The starting design was a 90-residue minibinder against the substrate-binding subunit of an HI0074 family nucleotidyltransferase from Rhodothermus marinus.

Target: MELNRVQERLAVARRAVRTLQAVLQVQPVTDIVRDAAIQRFEYSFETTWKAAQHFLRVFEAIEAASPRQVIRAAFQAGLLDEPEARQALAMLQDRNMTVHTYNEALARTLFARLQDYAALMDRWLQRMETRLNTSFL

Starting binder: MSLESAILKLSFEIDDDDNDDVLAFLMEILEALERGRPSGEEEALAFIQRFGREFLEVLENGSDEEAERFFLREAREFFRRFPEYRRRRQ

The predicted pose of the binder on its target:
Amino acid sequence: MELNRVQERLAVARRAVRTLQAVLQVQPVTDIVRDAAIQRFEYSFETTWKAAQHFLRVFEAIEAASPRQVIRAAFQAGLLDEPEARQALAMLQDRNMTVHTYNEALARTLFARLQDYAALMDRWLQRMETRLNTSFL
Amino acid sequence: MSLESAILKLSFEIDDDDNDDVLAFLMEILEALERGRPSGEEEALAFIQRFGREFLEVLENGSDEEAERFFLREAREFFRRFPEYRRRRQ
Repeated sequence: MELNRVQERLAVARRAVRTLQAVLQVQPVTDIVRDAAIQRFEYSFETTWKAAQHFLRVFEAIEAASPRQVIRAAFQAGLLDEPEARQALAMLQDRNMTVHTYNEALARTLFARLQDYAALMDRWLQRMETRLNTSFL
Repeated sequence: MSLESAILKLSFEIDDDDNDDVLAFLMEILEALERGRPSGEEEALAFIQRFGREFLEVLENGSDEEAERFFLREAREFFRRFPEYRRRRQ
């Protein structure tokens, strides 16, 4: 039951990241494409950190109530290395900026980072999936 | 300890998701390091380590208003001393 719910949350997050990766391939990069990419980034980040939150509770016995706490715990559990943990905090900061202050300059700056953020989330999800599959076997 | 490592450690020690301004400050410094590593990194590291110790003490022993005043003063002073770390304008 708990394992299945973690697997389902990981699948939701992986699908979200795939939609972000897909929109990042669209040319030309218009305002509409950029806005769609940022919206997909927000959803990808939300689903990824929530999946990690559940993974950490089930497999590491760690309760983490916020994205920053989840990133900290993922680093402590070896799911993120030090450069990746710094990048995840930068990603969290950018997500926070989209909630509080959104404008064209922020959108362009964030858009330039989305390829790297998508790769980070993909790698993070893969590591959780690998640990889950290894433990299951 | 590198400046990147000090920033990561401090970001996790300040466990307050409502304190977005402190995270923003720390991430701005990381951006400068990725952009081209400004001069004076040893001095900037010393500043961040002292800032971290004192800010955590204010958070523990002071009021929210004292912590905010301390942060705003220190962030302003950091960028005065190390202007190359400030985010570039678009």

All structures and binding effects here were computed, not measured.

The binder laid its first two helices across a largely helical target surface. On helix 1, E4 rested against target R86, S5 hydrogen-bonded to target E82, L8 sat among target F75, E82, A85 and R86, and F12 nestled against target I71, R72, F75 and L89. Binder S11 and I14 made backbone hydrogen bonds with target R68. On helix 2, L23 met target L92, M27 covered target L89, A90 and Q93, L30 leaned on target R86, and E31 formed a salt bridge with target R113. This design was the first reference, the best so far, on which swaps were made and judged.

## Step 1: D20L + L30F

Once D20L + L30F was adopted, the binder was predicted to bind far more loosely. Both sites lay on helix 2, where D20 had grazed target Q93 and N96 and L30 had lain against target R86. The variant could not be placed reliably, so neither swap could be singled out.

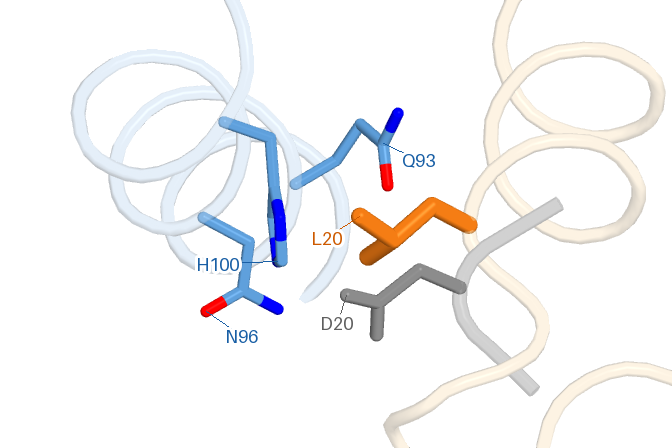
D20L near target Q93, N96 and H100, with the old side chain gray, the new one orange and target residues blue. Here and below, any dashes link polar atoms that lie close in one sampled model; the text follows the consensus of the predictions, so the two can differ.

## Step 2: L23F + M27Q

What L23F + M27Q did to predicted binding was improve it. The ring of F23 lay against target R68 rather than L92, and Q27 kept only target A90 of methionine's partners. Binder D20 gained a backbone hydrogen bond to target Q93, while I14 lost its bond to target R68. Aromatic rings pair well with arginine, which may have helped, but the swaps were not separated. Both entered the reference.

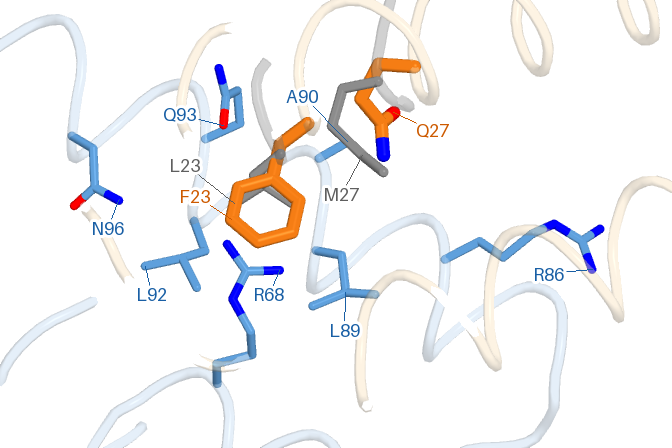
L23F and M27Q with target R68, L89, A90, L92 and Q93.

## Step 3: F12Y + Q27K

With F12Y + Q27K, the modelled binder appeared to bind much less tightly, and its position became uncertain. Tyrosine added a hydroxyl to a ring held by target I71, R72, F75 and L89, while lysine brought charge to the contact with target A90. Either could have been costly against these largely nonpolar surfaces.

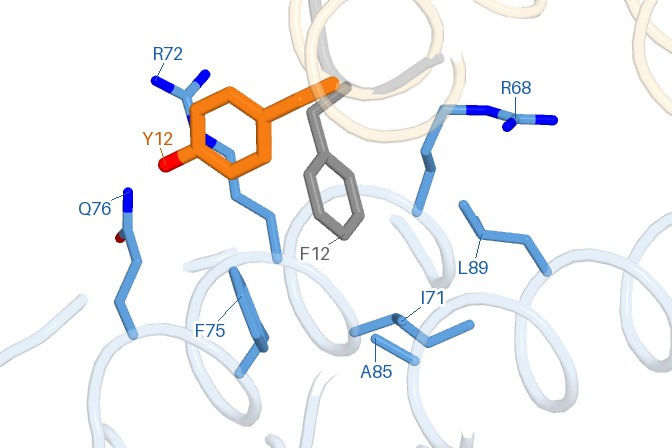
F12Y, overlaid on the earlier pose, with target I71, R72, F75 and L89.

## Step 4: E4K + S5T + S11P

Owing to E4K + S5T + S11P, the predicted complex weakened sharply, leaving no trustworthy pose. Lysine put a positive charge where E4 had met target R86, and threonine altered the hydrogen-bond partner of target E82. S11 by now only brushed the target, but proline there could have disrupted helix 1.

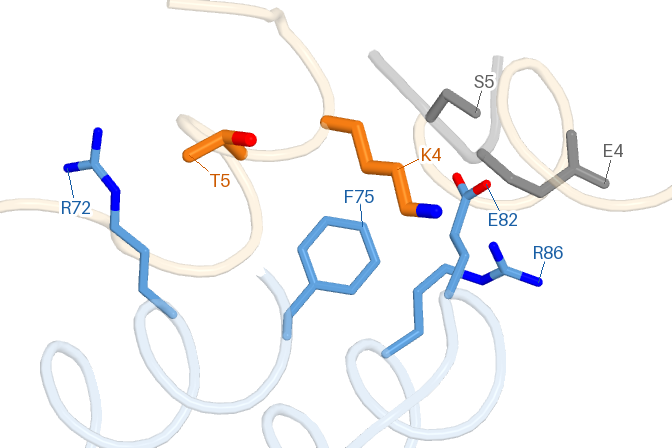
E4K and S5T, overlaid on the earlier pose, near target E82 and R86.

## Step 5: S5Y + F12L

With S5Y + F12L in place, the binder was expected to hold on far more loosely. Y5 rested on target E82 without serine's hydrogen bond. L12 reached target R72, F75 and L89 and made a backbone hydrogen bond with R72, but missed I71, suggesting a less well filled site. Binder D15 and D20 also lost their hydrogen bonds to target Q69 and Q93, respectively.

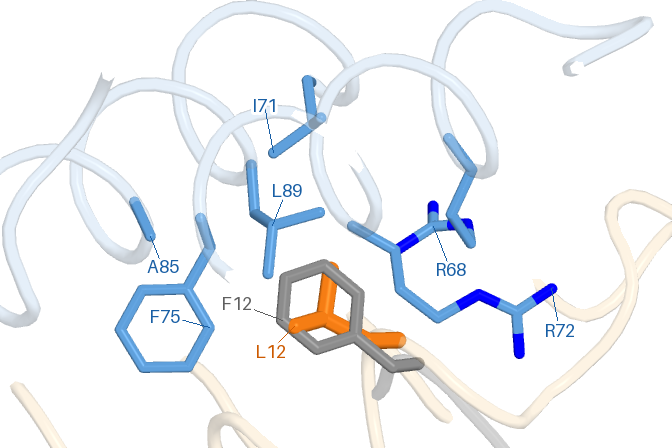
F12L among target I71, R72, F75 and L89.

## Step 6: L8K + D15L + D20Y

The computed effect of L8K + D15L + D20Y was to reduce binding greatly, and no dependable placement emerged. Lysine brought charge into leucine's seat among target F75, E82, A85 and R86, plausibly a poor trade. The other swaps replaced aspartates that had hydrogen-bonded to target Q69 and, through a backbone bond, Q93.

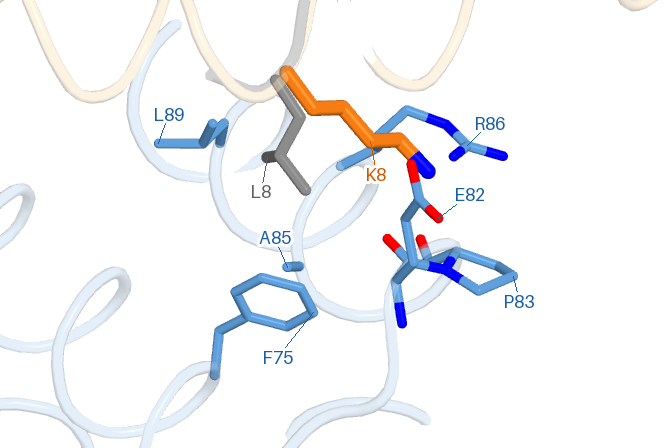
L8K, overlaid on the earlier pose, among target F75, E82, A85 and R86.

## Step 7: F12Y + F23M + Q27K

Carrying F12Y + F23M + Q27K, the binder appeared far weaker in the prediction. This repeated step 3 and also removed the ring lying on target R68. The pose was again unresolved, so methionine did not rescue the pair, though its own effect stayed unknown.

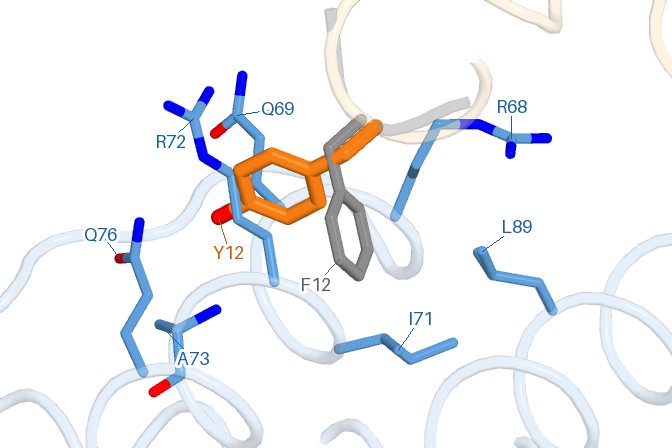
F12Y, overlaid on the earlier pose, near target I71, R72 and L89.

## Step 8: F12I + Q27E

With F12I + Q27E, the modelled complex weakened markedly and had no clear geometry. Isoleucine is hydrophobic, but shorter and branched near the backbone, and may not have spanned target I71, F75 and L89 as the ring had. Glutamate meanwhile placed a charge by target A90.

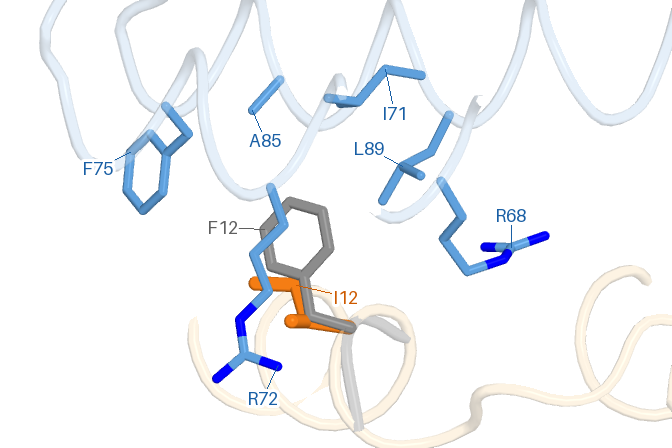
F12I, overlaid on the earlier pose, with target I71, R72, F75 and L89.

## Step 9: E4D + I14W

Once E4D + I14W went in, predicted binding became much looser. D4 still lay against target R86, and W14, in the loop after helix 1, only skimmed target R68, as isoleucine had. The binder shifted, however: Q27 moved from target A90 to L89, F23 picked up target Q93, and D16 gained a backbone hydrogen bond with target R68 as D20 lost its own to target Q93. The new seating was presumably poorer.

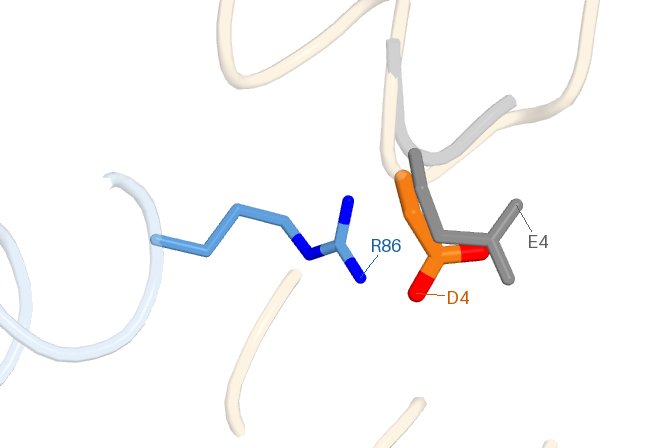
E4D beside target R86.

## Step 10: S5A + S11A

What S5A + S11A did to computed binding was cut it severely. Position 11 remained in faint contact with target R68 and L89, but A5 could not keep serine's hydrogen bond to target E82. That bond was the only evident loss, which suggested that it mattered.

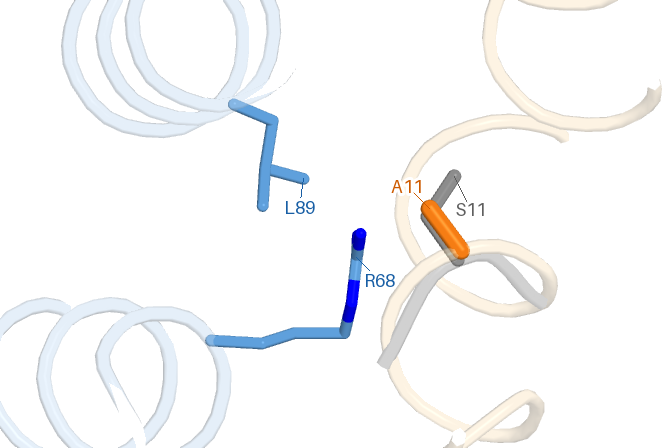
S11A near target R68 and L89.

## Step 11: S5P + Q27D

With S5P + Q27D, the binder appeared to bind far less tightly, and its predicted position was unreliable. Proline removed the hydroxyl serving target E82, and aspartate set a short, charged side chain by target A90. Both are also poor residues for the body of a helix.

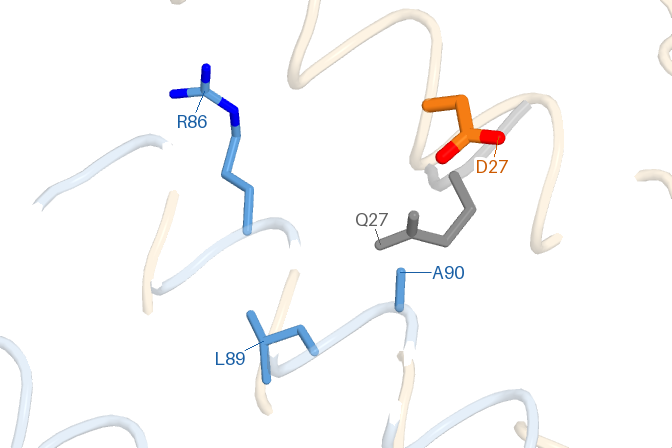
Q27D, overlaid on the earlier pose, near target R86, L89 and A90.

## Step 12: E31R + G40N

Owing to E31R + G40N, the predicted complex strengthened. E31 had by now only marginal contact with target R113. R31 formed a salt bridge with target D94 and lay along R113, despite their like charges. Binder Q27 also reached target Q93, while D20 lost its bond there. Loop position 40 had no lasting target contact either way, making R31 the likelier contributor. Both swaps joined the reference.

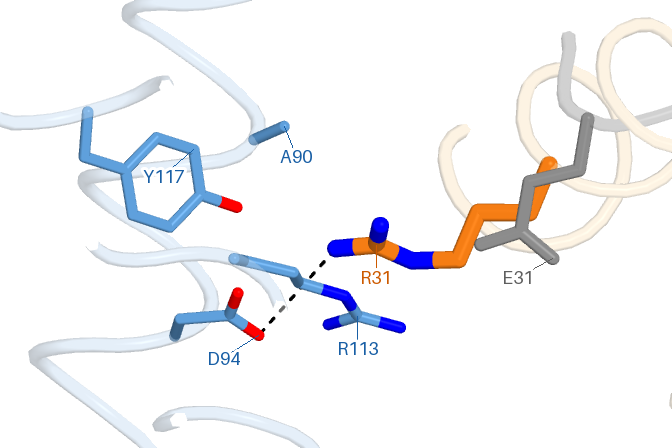
E31R with target A90, D94, R113 and Y117.

## Step 13: E4M + S11Q

After E4M + S11Q, the binder was predicted to bind far more loosely, without a convincing pose. Methionine removed the negative charge beside target R86, and glutamine added bulk where serine had just grazed target R68 and L89. Lost charge complementarity or crowding could each have contributed.

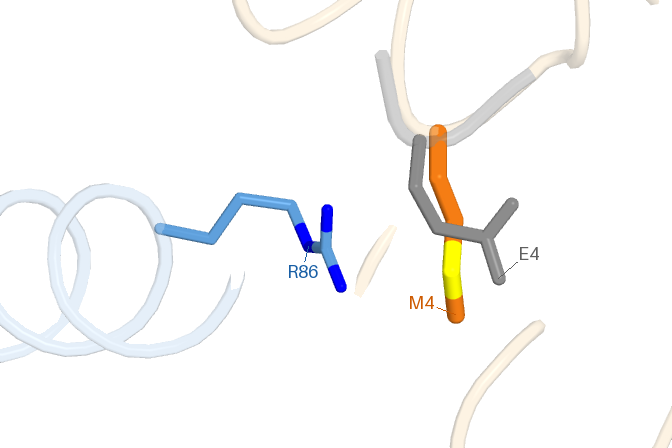
E4M beside target R86.

## Step 14: E4Q + F12M + Q27K

The expected effect of E4Q + F12M + Q27K was a steep drop in binding. The swaps neutralized the acid by target R86, replaced the ring near target I71 and F75 with a flexible chain, and put lysine by target A90 and Q93. With the binder's placement uncertain, their contributions could not be untangled.

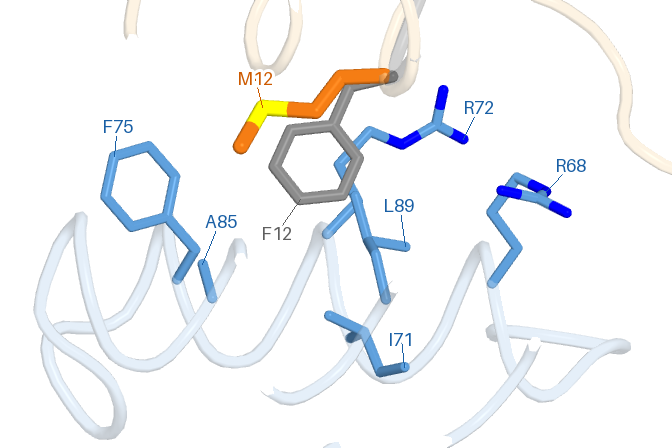
F12M, overlaid on the earlier pose, among target I71, R72, F75 and L89.

## Step 15: D15K + R31W + R50E

With D15K + R31W + R50E, the modelled binder appeared to bind more tightly. Tryptophan gave up the salt bridge but spread across target A90, Q93, D94, M97 and R113, no longer holding a positive charge beside that arginine. Position 15 in the loop and position 50 on helix 3 made no steady target contact before or after, though binder D16 gained a salt bridge to target R68. The broad indole contact was a plausible cause, but was not tested alone. All three swaps passed into the reference.

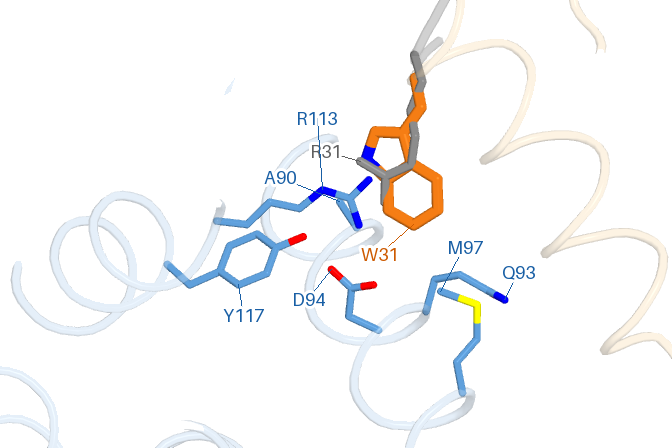
R31W with target A90, Q93, D94, M97 and R113.

## Step 16: L30Y + R87E

With L30Y + R87E, the computed complex weakened greatly. Y30 leaned on target R86 as leucine had, and binder loop position 87 lost its slight touch on target M97. Binder D16 lost its hydrogen bond to target S66 and its salt bridge to target R68. New hydrogen bonds from binder D17 to target S66 and Q69, and F12's contact with target A85, apparently did not compensate.

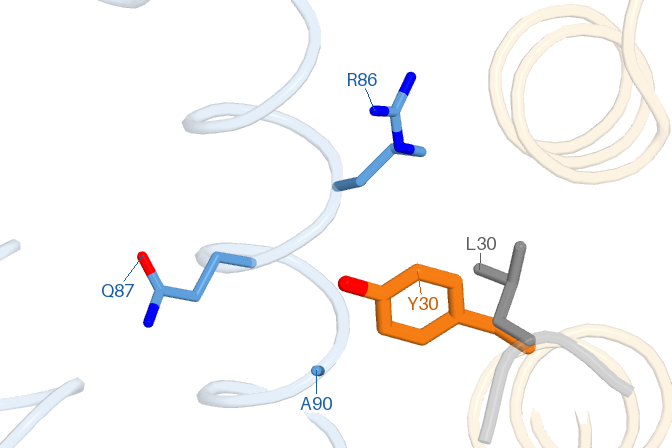
L30Y near target R86, Q87 and A90.

## Step 17: L8M + A24V

Once L8M + A24V was introduced, the predicted hold was much looser. M8 kept leucine's contacts and added target F75, while position 24 still only brushed target Q93. Elsewhere, binder F12 lost target F75, and W31 lost target Q93 and M97. These modest swaps may therefore have unseated both aromatic side chains.

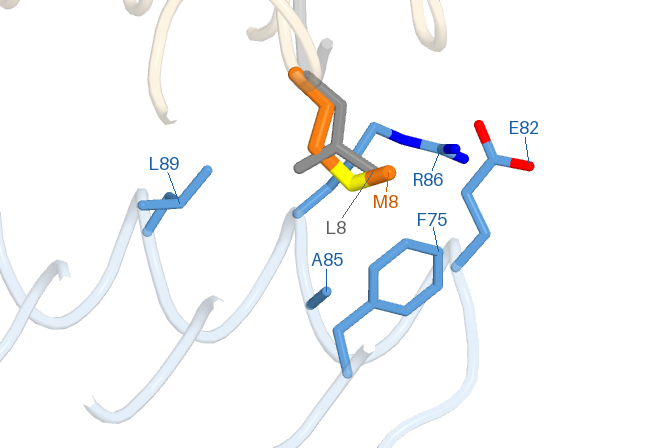
L8M among target F75, E82, A85, R86 and L89.

## Step 18: F12L + W31R

What F12L + W31R did to modelled binding was reduce it heavily. L12 again fell short of target I71. R31 recovered the salt bridge to target D94, but gave up target A90, Q93 and M97 and returned a like charge beside target R113. Both sites lost aromatic coverage, which probably explained the drop.

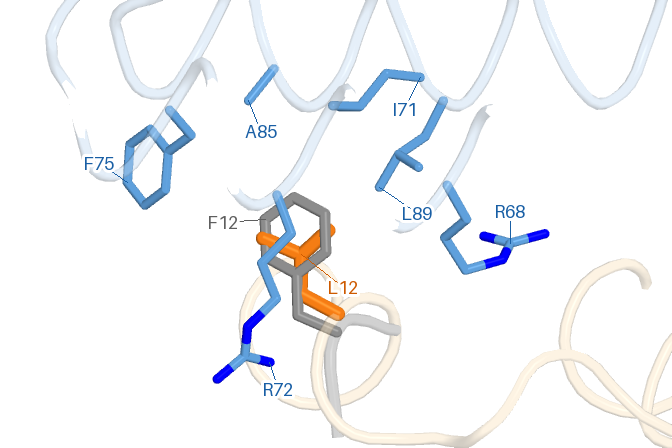
F12L with target I71, R72, F75 and L89.

## Step 19: F23V + Q27E + W31E

With F23V + Q27E + W31E, the binder was predicted to bind far less tightly and could not be positioned with confidence. Helix 2 lost both the ring on target R68 and the indole reaching target M97. It also gained acids near target A90 and D94, the latter a possible source of repulsion.

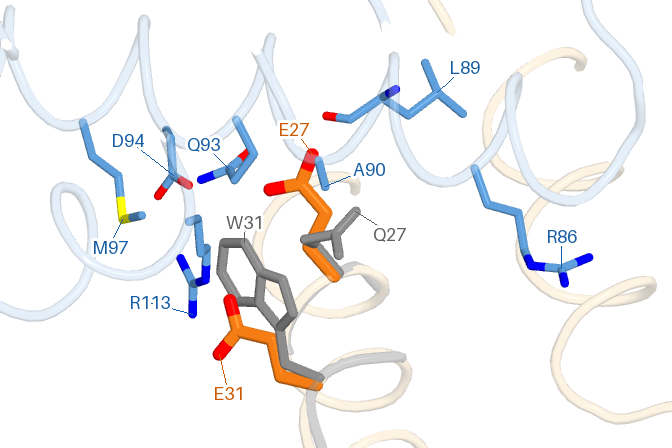
W31E and Q27E, overlaid on the earlier pose, near target A90, Q93, D94, M97 and R113.

## What the target wants

The best design came from step 15 and carried D15K + L23F + M27Q + E31W + G40N + R50E. It was predicted to bind far better than the start, with a confidently modelled interface.

Final binder: MSLESAILKLSFEIKDDDNDDVFAFLQEILWALERGRPSNEEEALAFIQEFGREFLEVLENGSDEEAERFFLREAREFFRRFPEYRRRRQ

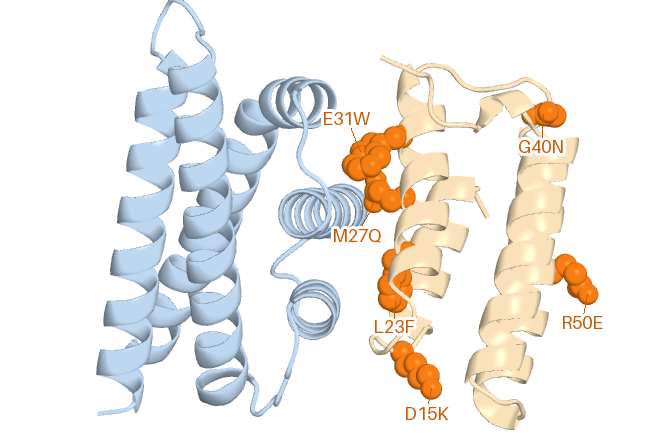
The final complex, with the target pale blue, the binder pale orange and side chains that differ from the start as orange spheres.

On binder helix 1, the predictions favored F12 against target I71, R72, F75 and L89, with L8 beside it on target A85 and R86. They also favored a small hydrogen-bonding serine at position 5 for target E82, and glutamate at position 4 by target R86. In the following loop, acidic D16 suited target S66 and R68.

On helix 2, they favored an aromatic ring at position 23 against target R68, neutral glutamine at 27 by target A90 and Q93, leucine at 30 on target R86, and tryptophan at 31 across the patch from target A90 to M97 and R113.

The predictions argued against replacing F12, even with tyrosine or another hydrophobic residue, and against charge at positions 8 or 27, larger rings at 30, losing the serine at 5, and proline in helix 1. Since every swap came in combination, these remain preferences inferred from recurring patterns and modelled contacts.